# Variants of an antibody Fv against Arthrobacter acylphosphatase

The starting design was an antibody Fv modelled against a largely helical face of acylphosphatase from Arthrobacter.

Target sequence: MNSPQSPSGSARDQIRVTARVSGLVQGVGFRYRVMRQALKLGLTGTVINQADGSVAITAEGLPSALDGLMEWVRSPSAPGAVENVEERHSPATGEFNGFDAG

Starting design: VH: EVQLVESGGGLVQPGGSLRLSCAASGFTFSRHIMNWVRQAPGKGLEWVGEILNNGSGSTTHYAESVKGRFTISRDDSKNSLYLQMNSLKTEDTAVYYCARTPEAPRYALNPLDNEDPWGQGTTVTVSS VL: DIVMTQTPLSLSVTPGQPASISCKSSQSLKSPKYITGLNWVLQKPGQSPQRLIYEVSYRASGVPDRFSGSGSGTDFTLKISRVEAEDVGVYYCMQDLNTDTFGQGTKLEIK

Computed backbone of the complex, before any changes:
């Protein structure tokens, strides 16, 4: 047993969200705000500018926290102008130690 | 026990520089967003800036009143937060607090991550 | 740049009576599915600040249940059901959704 005394008791059921966010999302503070929101939600992963002007998000953590992040990304509170969000879910790998931008 | 202890305050002339430190204990420092908050004599609390805990580097954001003059840094191996203050002005006179951004209570994996530690503060006086 | 406006800026309360402090944000802070970044912070005389309430209504550890927070969107309230002598100090609302911004503070005194 290696349950880490988590408040919800669901740490072992972590998932991964992989998303591509298109629109006016580079050069507008978007990656910073994603990192900040993710860190407040206890998520790990990355948010990386893509050559085509989109932003790729890979985030791992509790499903409810990931839902919160992705709903924020689609909301008017996200900086810039998000036009489309493609997302996939998969099991978490546990490979991230924090949340980084690239 | 979650603790933050600020140090490095003192008397400095306008235009001078000073470096504040904040020693953290009782929690996994590297997993948290850290802040500096100040309080001028007789005034309310004013946010100074934050430093994220992103893995490959530490991204910062500052209040307009200090942008370009103050630099926040962290050393996760020493559980320490720093505030380098340059080009100090008399309006920078304040007690400076180090504070941790708590995780949301519903999502914190460790209960200590949603406690609200503030340090005791360190006083900076900028006068000629 | 979210501005937080508190009312009143000062109040004087007889012990045992209720108190209420309002906070209005210049932008909405509420979302039903992610963190609402509205907090209440108390600074007792001669002490460091302490956070009383997270996320509108979640009391911090050790905070008595006579303190309660409520509100949504742009309008938020801190209530103390029965004020006690140790409740004196300055109460700040603070948003941490987009950086951190504090209200002006409300000084609570016992009369």
């Amino acid at each position: 047993m290696n349950s880490p005394q988590s408040p919800s008791g669901s740490a072992r059921d972590q998932i991964r969200v992989t998303a591509r966010v298109s629109g006016l999302v580079q050069g507008v503070g978007f990656r910073y705000r994603v990192m900040r929101q993710a860190l407040k939600l206890g998520l790990t992963g990355t948010v990386i500018n893509q050559a085509d002007g989109s932003v790729a998000i890979t985030a791992e953590g509790l499903p409810s926290a990931l839902d919160g992040l992705m709903e924020w990304v689609r909301s008017p509170s996200a900086p810039g102008a998000v036009e489309n969000v493609e997302e996939r879910h998969s099991p978490a790998t546990g490979e991230f130690n924090g949340f980084d931008a690239g | 026990e979650v603790q933050l202890v600020e140090s490095g305050g003192g008397l400095v002339q306008p235009g001078g520089s000073l470096r504040l430190s904040c020693a953290a204990s009782g929690f996994t420092f590297s997993r948290h967003i850290m802040n500096w908050v100040r309080q001028a004599p007789g005034k309310g609390l004013e946010w100074v800036g934050e430093i994220l805990n992103n893995g490959s580097g530490s991204t910062t954001h500052y209040a307009e009143s200090v942008k370009g003059r103050f630099t926040i840094s962290r050393d996760d191996s020493k559980n320490s937060l720093y505030l380098q203050m340059n080009s100090l002005k008399t309006e920078d006179t304040a007690v400076y607090y180090c504070a941790r951004t708590p995780e949301a209570p519903r999502y914190a994996l460790n209960p200590l991550d949603n406690e609200d530690p503030w340090g005791q503060g360190t006083t900076v006086t900028v006068s000629s | 740049d979210i501005v937080m406006t508190q009312t009143p800026l000062s109040l004087s309360v007889t012990p045992g009576q209720p108190a209420s402090i309002s906070c209005k944000s210049s932008q909405s802070l509420k979302s039903p599915k992610y963190i609402t970044g509205l907090n209440w912070v108390l600074q007792k005389p001669g002490q460091s600040p302490q956070r009383l309430i997270y996320e509108v209504s979640y009391r911090a550890s050790g905070v008595p249940d006579r303190f309660s927070g409520s509100g949504s969107g742009t309008d938020f309230t801190l209530k103390i059901s029965r004020v006690e002598a140790e409740d004196v100090g300055v109460y700040y609302c603070m948003q941490d959704l987009n950086t951190d911004t504090f209200g002006q503070g409300t000084k609570l005194e016992i009369k």

Binder residues carry the prefix VH or VL and are numbered sequentially along each chain; unprefixed residues belong to the target. CDR-H2 lay across target Y32, M35, R36 and L39, while CDR-L3 met R33, R36 and K40. CDR-H3 and CDR-L1 covered K40, L41 and the helical stretch from S64 to W72.

All structures and binding effects here were predicted computationally, not measured in a laboratory. Each candidate was built on and compared with the best design so far, called the reference.

## Candidate 1: VL D96Y

VL D96, in CDR-L3, formed a salt bridge with target K40 and backbone hydrogen bonds to R36 and K40. The binder with VL D96Y was predicted to underperform the reference by a wide margin, and the edit was dropped. No reliable placement on the target emerged. Losing the charge that paired with K40 was a likely cause, though the bulky ring may also have fitted poorly.

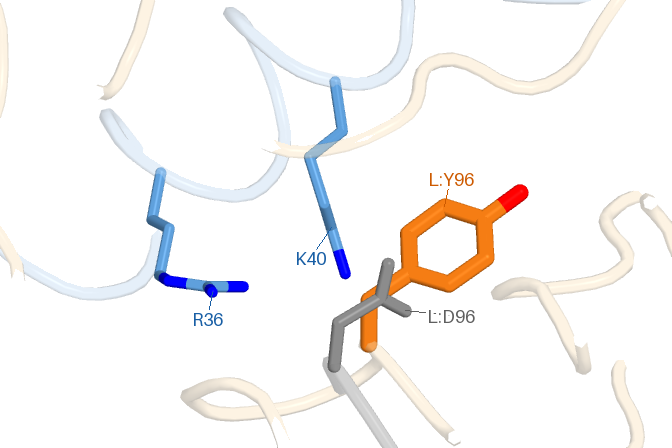
VL D96Y beside target R36 and K40, with the old side chain gray, the new one orange and target residues blue. Each close-up shows one of several predicted models, with close polar atoms joined by dashes; some don't hold up in repeat predictions, and the text doesn't count them.

## Candidate 2: VH N53F

VH N53, in CDR-H2, rested against target L39. According to the structural model, VH N53F left binding essentially unaffected, so the reference stood. The phenylalanine lay against target D100, and VL E55 gained a salt bridge with K40, but backbone hydrogen bonds from VH S56 to D100 and VL D96 to K40 disappeared. Gains and losses may have cancelled.

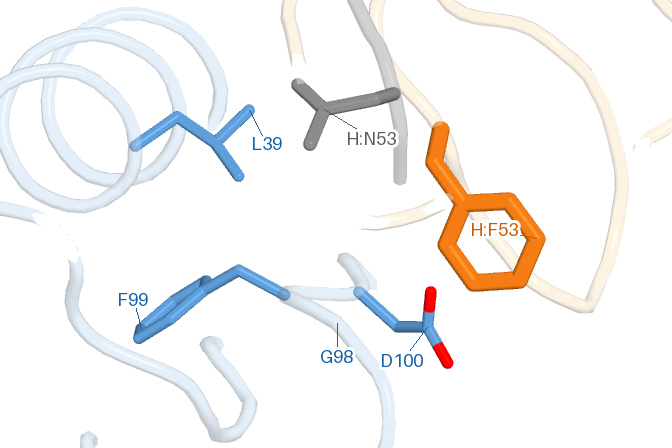
VH N53F with target L39, G98, F99 and D100.

## Candidate 3: VH I33Y

VH I33, in CDR-H1, made a nonpolar contact with target L39. Given VH I33Y, the variant was expected to fall far short of the reference in binding, and it was set aside. The complex was too uncertain to show new contacts. A tyrosine was plausibly too large for the space against the helix.

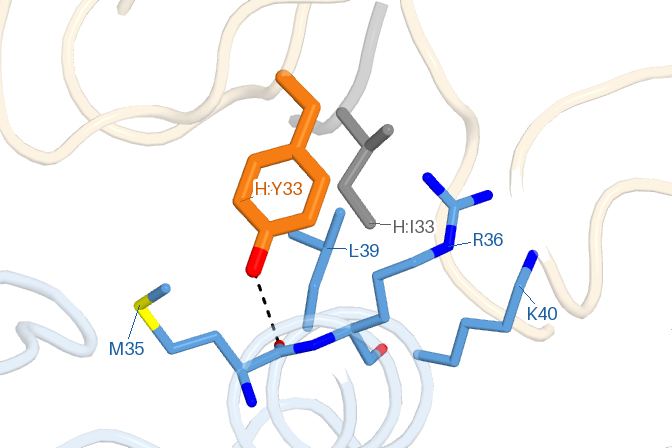
VH I33Y with target M35, R36, L39 and K40.

## Candidate 4: VH E50Q

VH E50, in CDR-H2, hydrogen-bonded to target Y32 and formed a salt bridge with R36. With VH E50Q, the modelled binder held the target far less firmly, and the edit was not kept. The Fv found no dependable pose. Glutamine has nearly the shape of glutamate and can still hydrogen-bond, which points to the negative charge as the missing feature.

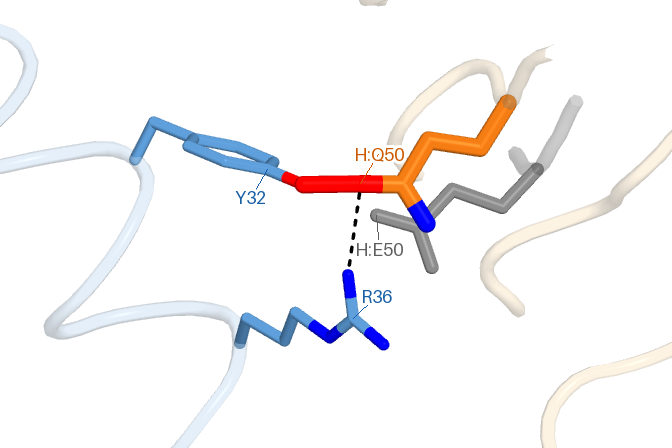
VH E50Q with target Y32 and R36.

## Candidate 5: VH T59I

VH T59, in CDR-H2, touched target Y32 and M35. The VH T59I variant's affinity was estimated to be much higher than that of the reference, which it replaced. The isoleucine kept only the M35 contact. Elsewhere, VH R31 and VH N54 gained hydrogen bonds to the backbone of target N97 and A101, respectively, while some packing on R36 and L39 was lost. A nonpolar partner may have suited the methionine in this setting, or the benefit may have come from the surrounding adjustments.

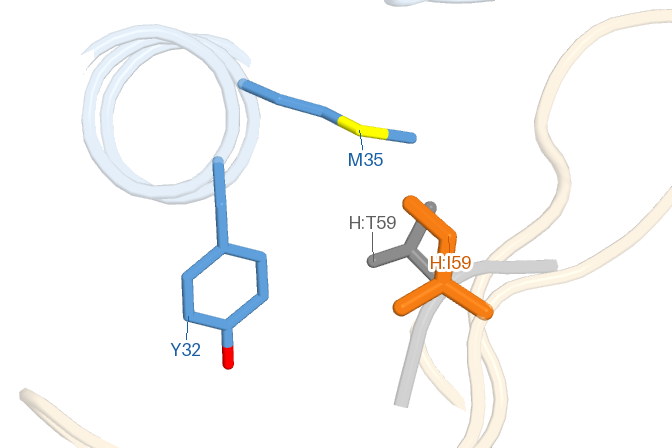
VH T59I with target Y32 and M35.

## Candidate 6: VH Y107V, VL I35W, VL Y58V and VL D96W

VH Y107 (CDR-H3) lay on target L41, S64 and A65, and VL I35 (CDR-L1) on K40 and L41. VL D96 bonded to R36 and K40, while VL Y58 (CDR-L2) had no consistent partner. The predicted call on these edits was far worse, and none was kept.

VH V107 lost S64, VL W35 retained both contacts and VL V58 remained unengaged. VL W96 contacted K40 without a salt bridge. That loss fitted the result of candidate 1, but its share could not be isolated.

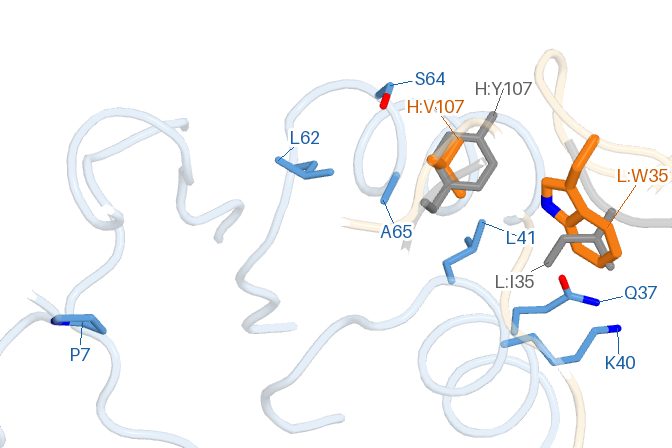
VH Y107V and VL I35W with target K40, L41, S64 and A65.

## Candidate 7: VH Y107L, VH L109N, VH N110L and VL D96Y

In CDR-H3, VH Y107 covered target L41, S64 and A65, VH L109 met L62, and VH N110 grazed S8. VL D96 paired with K40. The binder with all four edits was predicted to underperform the reference badly and was discarded.

VH L107 and VH N109 kept their partners, while VH L110 had none. VL Y96 made backbone hydrogen bonds to R36 and K40 but no salt bridge. The missing charge was again a suspect, although, as in candidate 6, VH N54 also lost A101 and VH P102 lost K40.

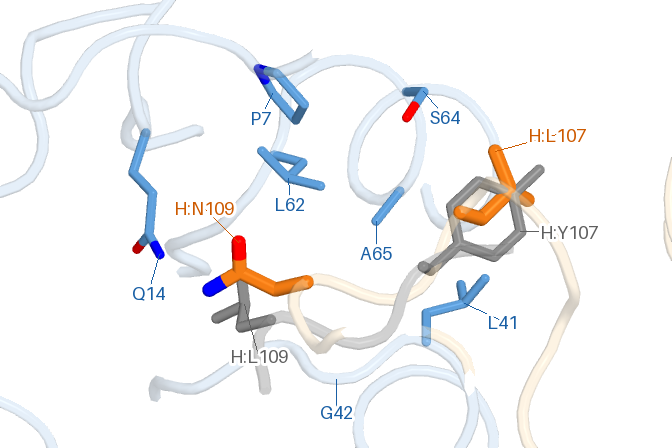
VH Y107L and VH L109N with target L41, L62, S64 and A65.

## Candidate 8: VL P32S

VL P32, in CDR-L1, only brushed target W72. According to the structural model, VL P32S decreased binding, and the reference was retained. The serine met G68, and hydrogen bonds formed from VL S31 to Q37 and VL Y34 to D67, while VH T101 left K40. These contacts did not readily explain the decline; losing proline's rigidity may have carried a cost in this version of the loop.

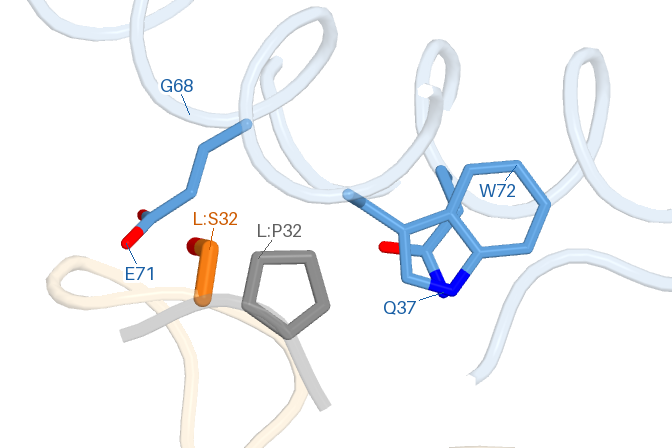
VL P32S with target Q37, G68, E71 and W72.

## Candidate 9: VH E103V

VH E103, in CDR-H3, made only glancing contact with target L39, K40 and G42. Given VH E103V, the variant was expected to surpass the reference in binding, and it became the new reference. The valine settled against G42, although VH P102 lost its backbone hydrogen bond to K40. A compact nonpolar group probably suited this spot at the helix end better than an unpaired charge, which is costly to remove from water.

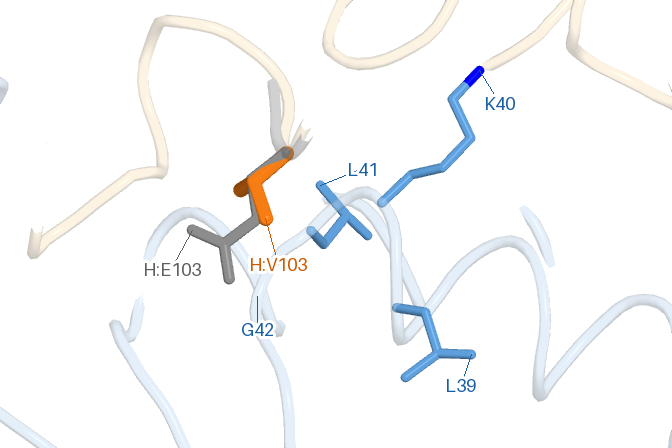
VH E103V with target L39, K40, L41 and G42.

## Candidate 10: VL G37Y

VL G37, in CDR-L1, had no lasting contact with the target. With VL G37Y, the binder was computed to hold the target less firmly, so the reference stayed. The tyrosine hydrogen-bonded to target Q37, but the pose shifted: VH T101 and VL I35 came off K40, and VL Y34 came off G68. Among these neighbours, making room for the ring apparently cost more than the new bond returned.

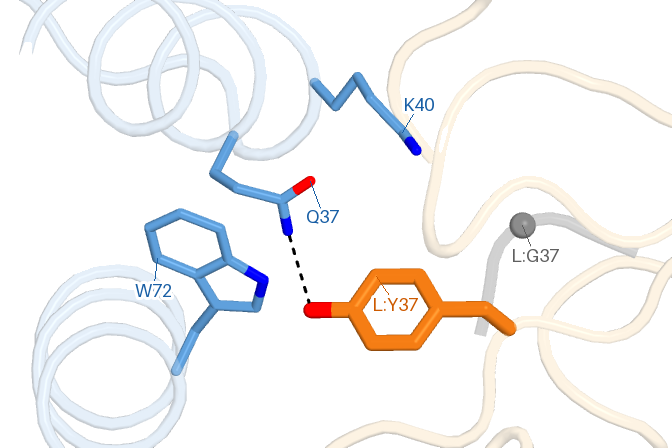
VL G37Y with target Q37, K40 and W72.

## Candidate 11: VH E50L, VH A104W, VL D96R and VL L97N

VH E50 and VL D96 formed salt bridges with target R36 and K40, respectively. Backbone hydrogen bonds linked VH A104 (CDR-H3) to K40 and VL L97 (CDR-L3) to R36. This variant's affinity was estimated to be far lower than that of the reference, and it was dropped.

The Fv adopted a different pose. VH L50 met L62, and VH W104 lay on S8, G9, S90 and P91. VL R96 bonded to R12 and D13, while VL N97 skimmed A11 and R12. Removing two acids and adding a positive charge probably spoiled the match to the basic helix, though no edit could be blamed alone.

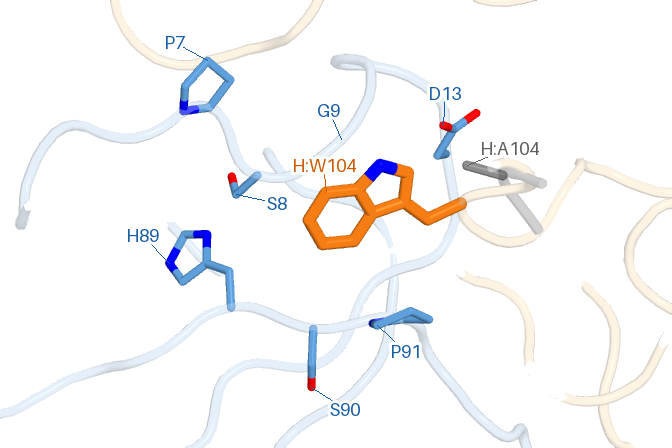
VH A104W with target S8, G9, S90 and P91, with the old binder laid onto the new pose.

## Candidate 12: VH R106L, VH P111T, VL S31N and VL S61Q

VL S31 (CDR-L1) lightly touched target Q37 and W72. VH R106 and VH P111 (CDR-H3) and VL S61 (CDR-L2) had no regular partners. The predicted call was no appreciable difference, and the edits were left behind. VL N31 kept the same faint contacts, VH L106 grazed Q5, P7 and L62, and the others stayed unengaged. These positions seemed too peripheral to matter much.

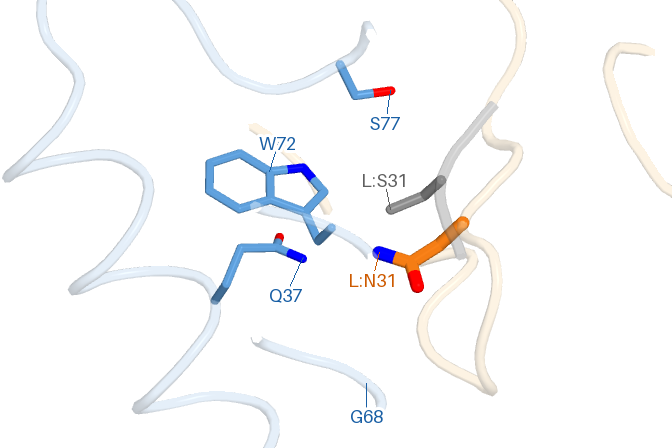
VL S31N with target Q37, G68, W72 and S77.

## Candidate 13: VH I59T, VL P32S, VL I35D and VL G37Y

In the reference, VH I59 lay on target M35, VL P32 on W72, and VL I35 on K40 and L41, while VL G37 had no stable contact. The binder with these edits was predicted to outbind the reference, and all four were carried forward.

VL S32 met G68 and E71, and VL Y37 lay against K40. VL D35 and VH T59 only brushed L41 and Y32, respectively. VH N53 gained a hydrogen bond to the F99 backbone and VH P105 reached Q5, while VH T101 and VH A104 lost K40.

VL P32S and VL G37Y had each been unfavourable alone, and VH I59T undid an earlier gain, so the effects appeared to depend on context. VL I35D may have freed room on K40 for the tyrosine, but no variant isolated this.

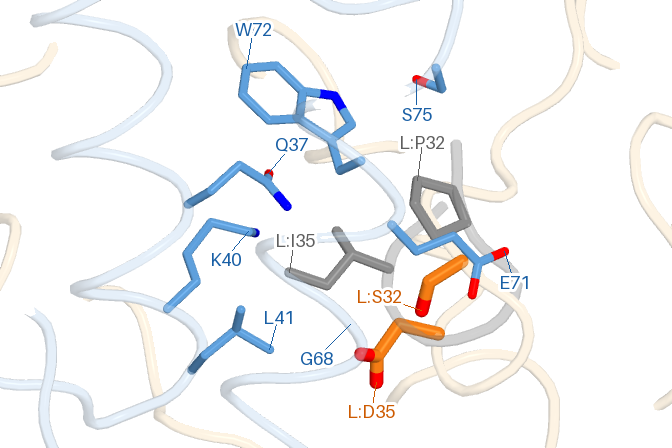
VL P32S and VL I35D with target K40, L41, G68, E71 and W72.

## Candidate 14: VH S58A

VH S58, in CDR-H2, sat at the fringe of target Y32 and M35. According to the structural model, VH S58A left binding about the same, and it was not adopted. The alanine still grazed Y32, and VL Y58 lost a contact with Q5. The serine hydroxyl seemed to contribute little.

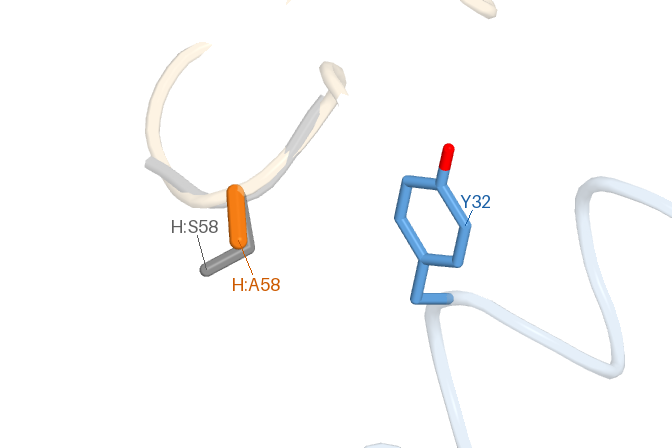
VH S58A with target Y32.

## Candidate 15: VH T101I

VH T101, in CDR-H3, was by now only just in reach of target K40. Given VH T101I, the variant was expected to roughly equal the reference in binding, and threonine was retained. The isoleucine skimmed R36 and K40, while VH L109 lost Q14. The added nonpolar surface apparently found little to cover.

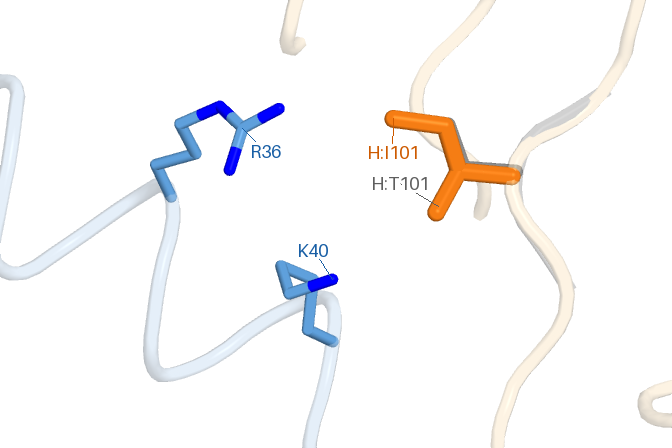
VH T101I with target R36 and K40.

## Candidate 16: VH R106T

In this reference, VH R106 hydrogen-bonded to target S8 through its backbone. With VH R106T, the modelled binder held the target about as firmly, leaving the reference in place. The threonine preserved the bond between the two backbones, which probably explained why the side chain mattered little.

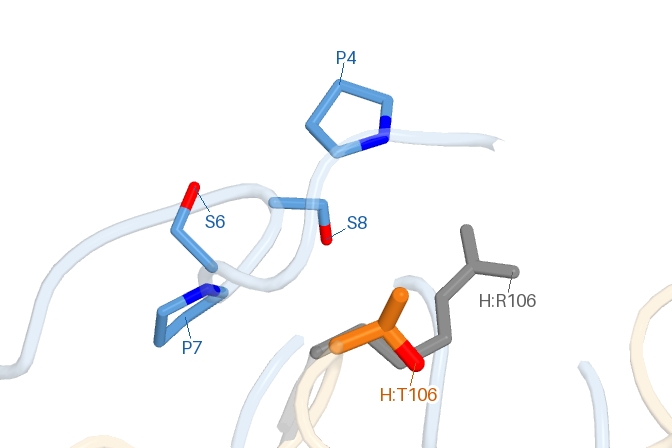
VH R106T with target P4, S6, P7 and S8.

## Candidate 17: VH R31S, VH T59F, VL Y34I and VL T99W

VH R31 (CDR-H1) hydrogen-bonded to the target N97 backbone, and VH T59 grazed Y32. VL Y34 (CDR-L1) covered S64, D67 and G68 and hydrogen-bonded to D67, while VL T99 (CDR-L3) made a backbone bond to R36. This variant's affinity was estimated to be close to that of the reference, which remained.

VH F59 spread over target R31, Y32, M35 and A101. VL W99 kept its backbone bond and added packing on Y32, R33 and R36. VH S31 and VL I34, however, made only faint contacts, so the new aromatic packing may have offset losses there.

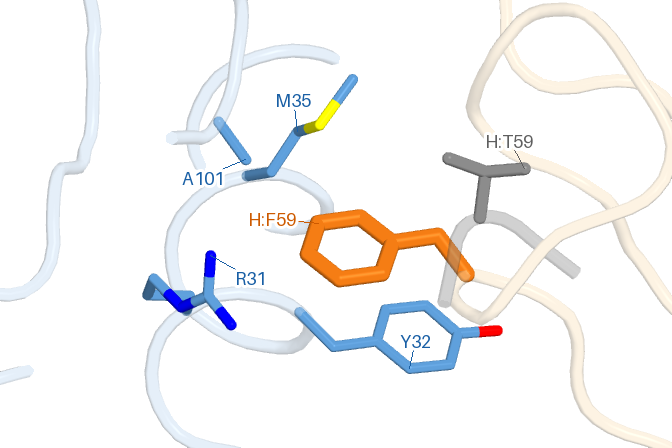
VH T59F with target R31, Y32, M35 and A101.

## The final design

Candidate 13 was the best overall, with a confidently modelled interface and predicted binding far better than the start. Its net edits were VH E103V, VL P32S, VL I35D and VL G37Y.

Final design: VH: EVQLVESGGGLVQPGGSLRLSCAASGFTFSRHIMNWVRQAPGKGLEWVGEILNNGSGSTTHYAESVKGRFTISRDDSKNSLYLQMNSLKTEDTAVYYCARTPVAPRYALNPLDNEDPWGQGTTVTVSS VL: DIVMTQTPLSLSVTPGQPASISCKSSQSLKSSKYDTYLNWVLQKPGQSPQRLIYEVSYRASGVPDRFSGSGSGTDFTLKISRVEAEDVGVYYCMQDLNTDTFGQGTKLEIK

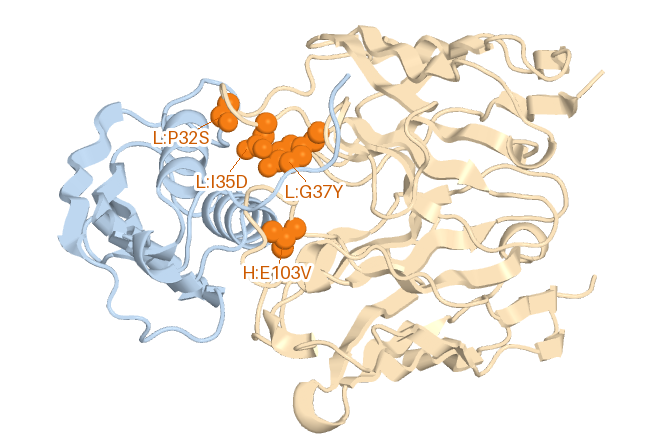
The whole final complex, with the target pale blue, the binder pale orange and side chains that differ from the start as orange spheres.

## What this target wants from a binder

Above all, the predictions favoured acidic side chains facing target R36 and K40. VH E50 and VL D96 supplied them, and every candidate that replaced either fared far worse. VL D100 also paired with R36 but was never varied.

Around this core, the predictions favoured aliphatic residues: isoleucine at VH 33 against L39 and valine at VH 103 against G42. VH Y107 covered L41, S64 and A65, although its contribution was never isolated. In CDR-L1, VL S32, VL D35 and VL Y37 were favoured as a set, alongside VH T59; with the original loop, isoleucine was strongly preferred at VH 59. VH 58, VH 101 and VH 106 tolerated the replacements tried.

The predictions argued against neutralising or reversing the central acids, placing tyrosine at VH 33, and introducing VL P32S or VL G37Y alone.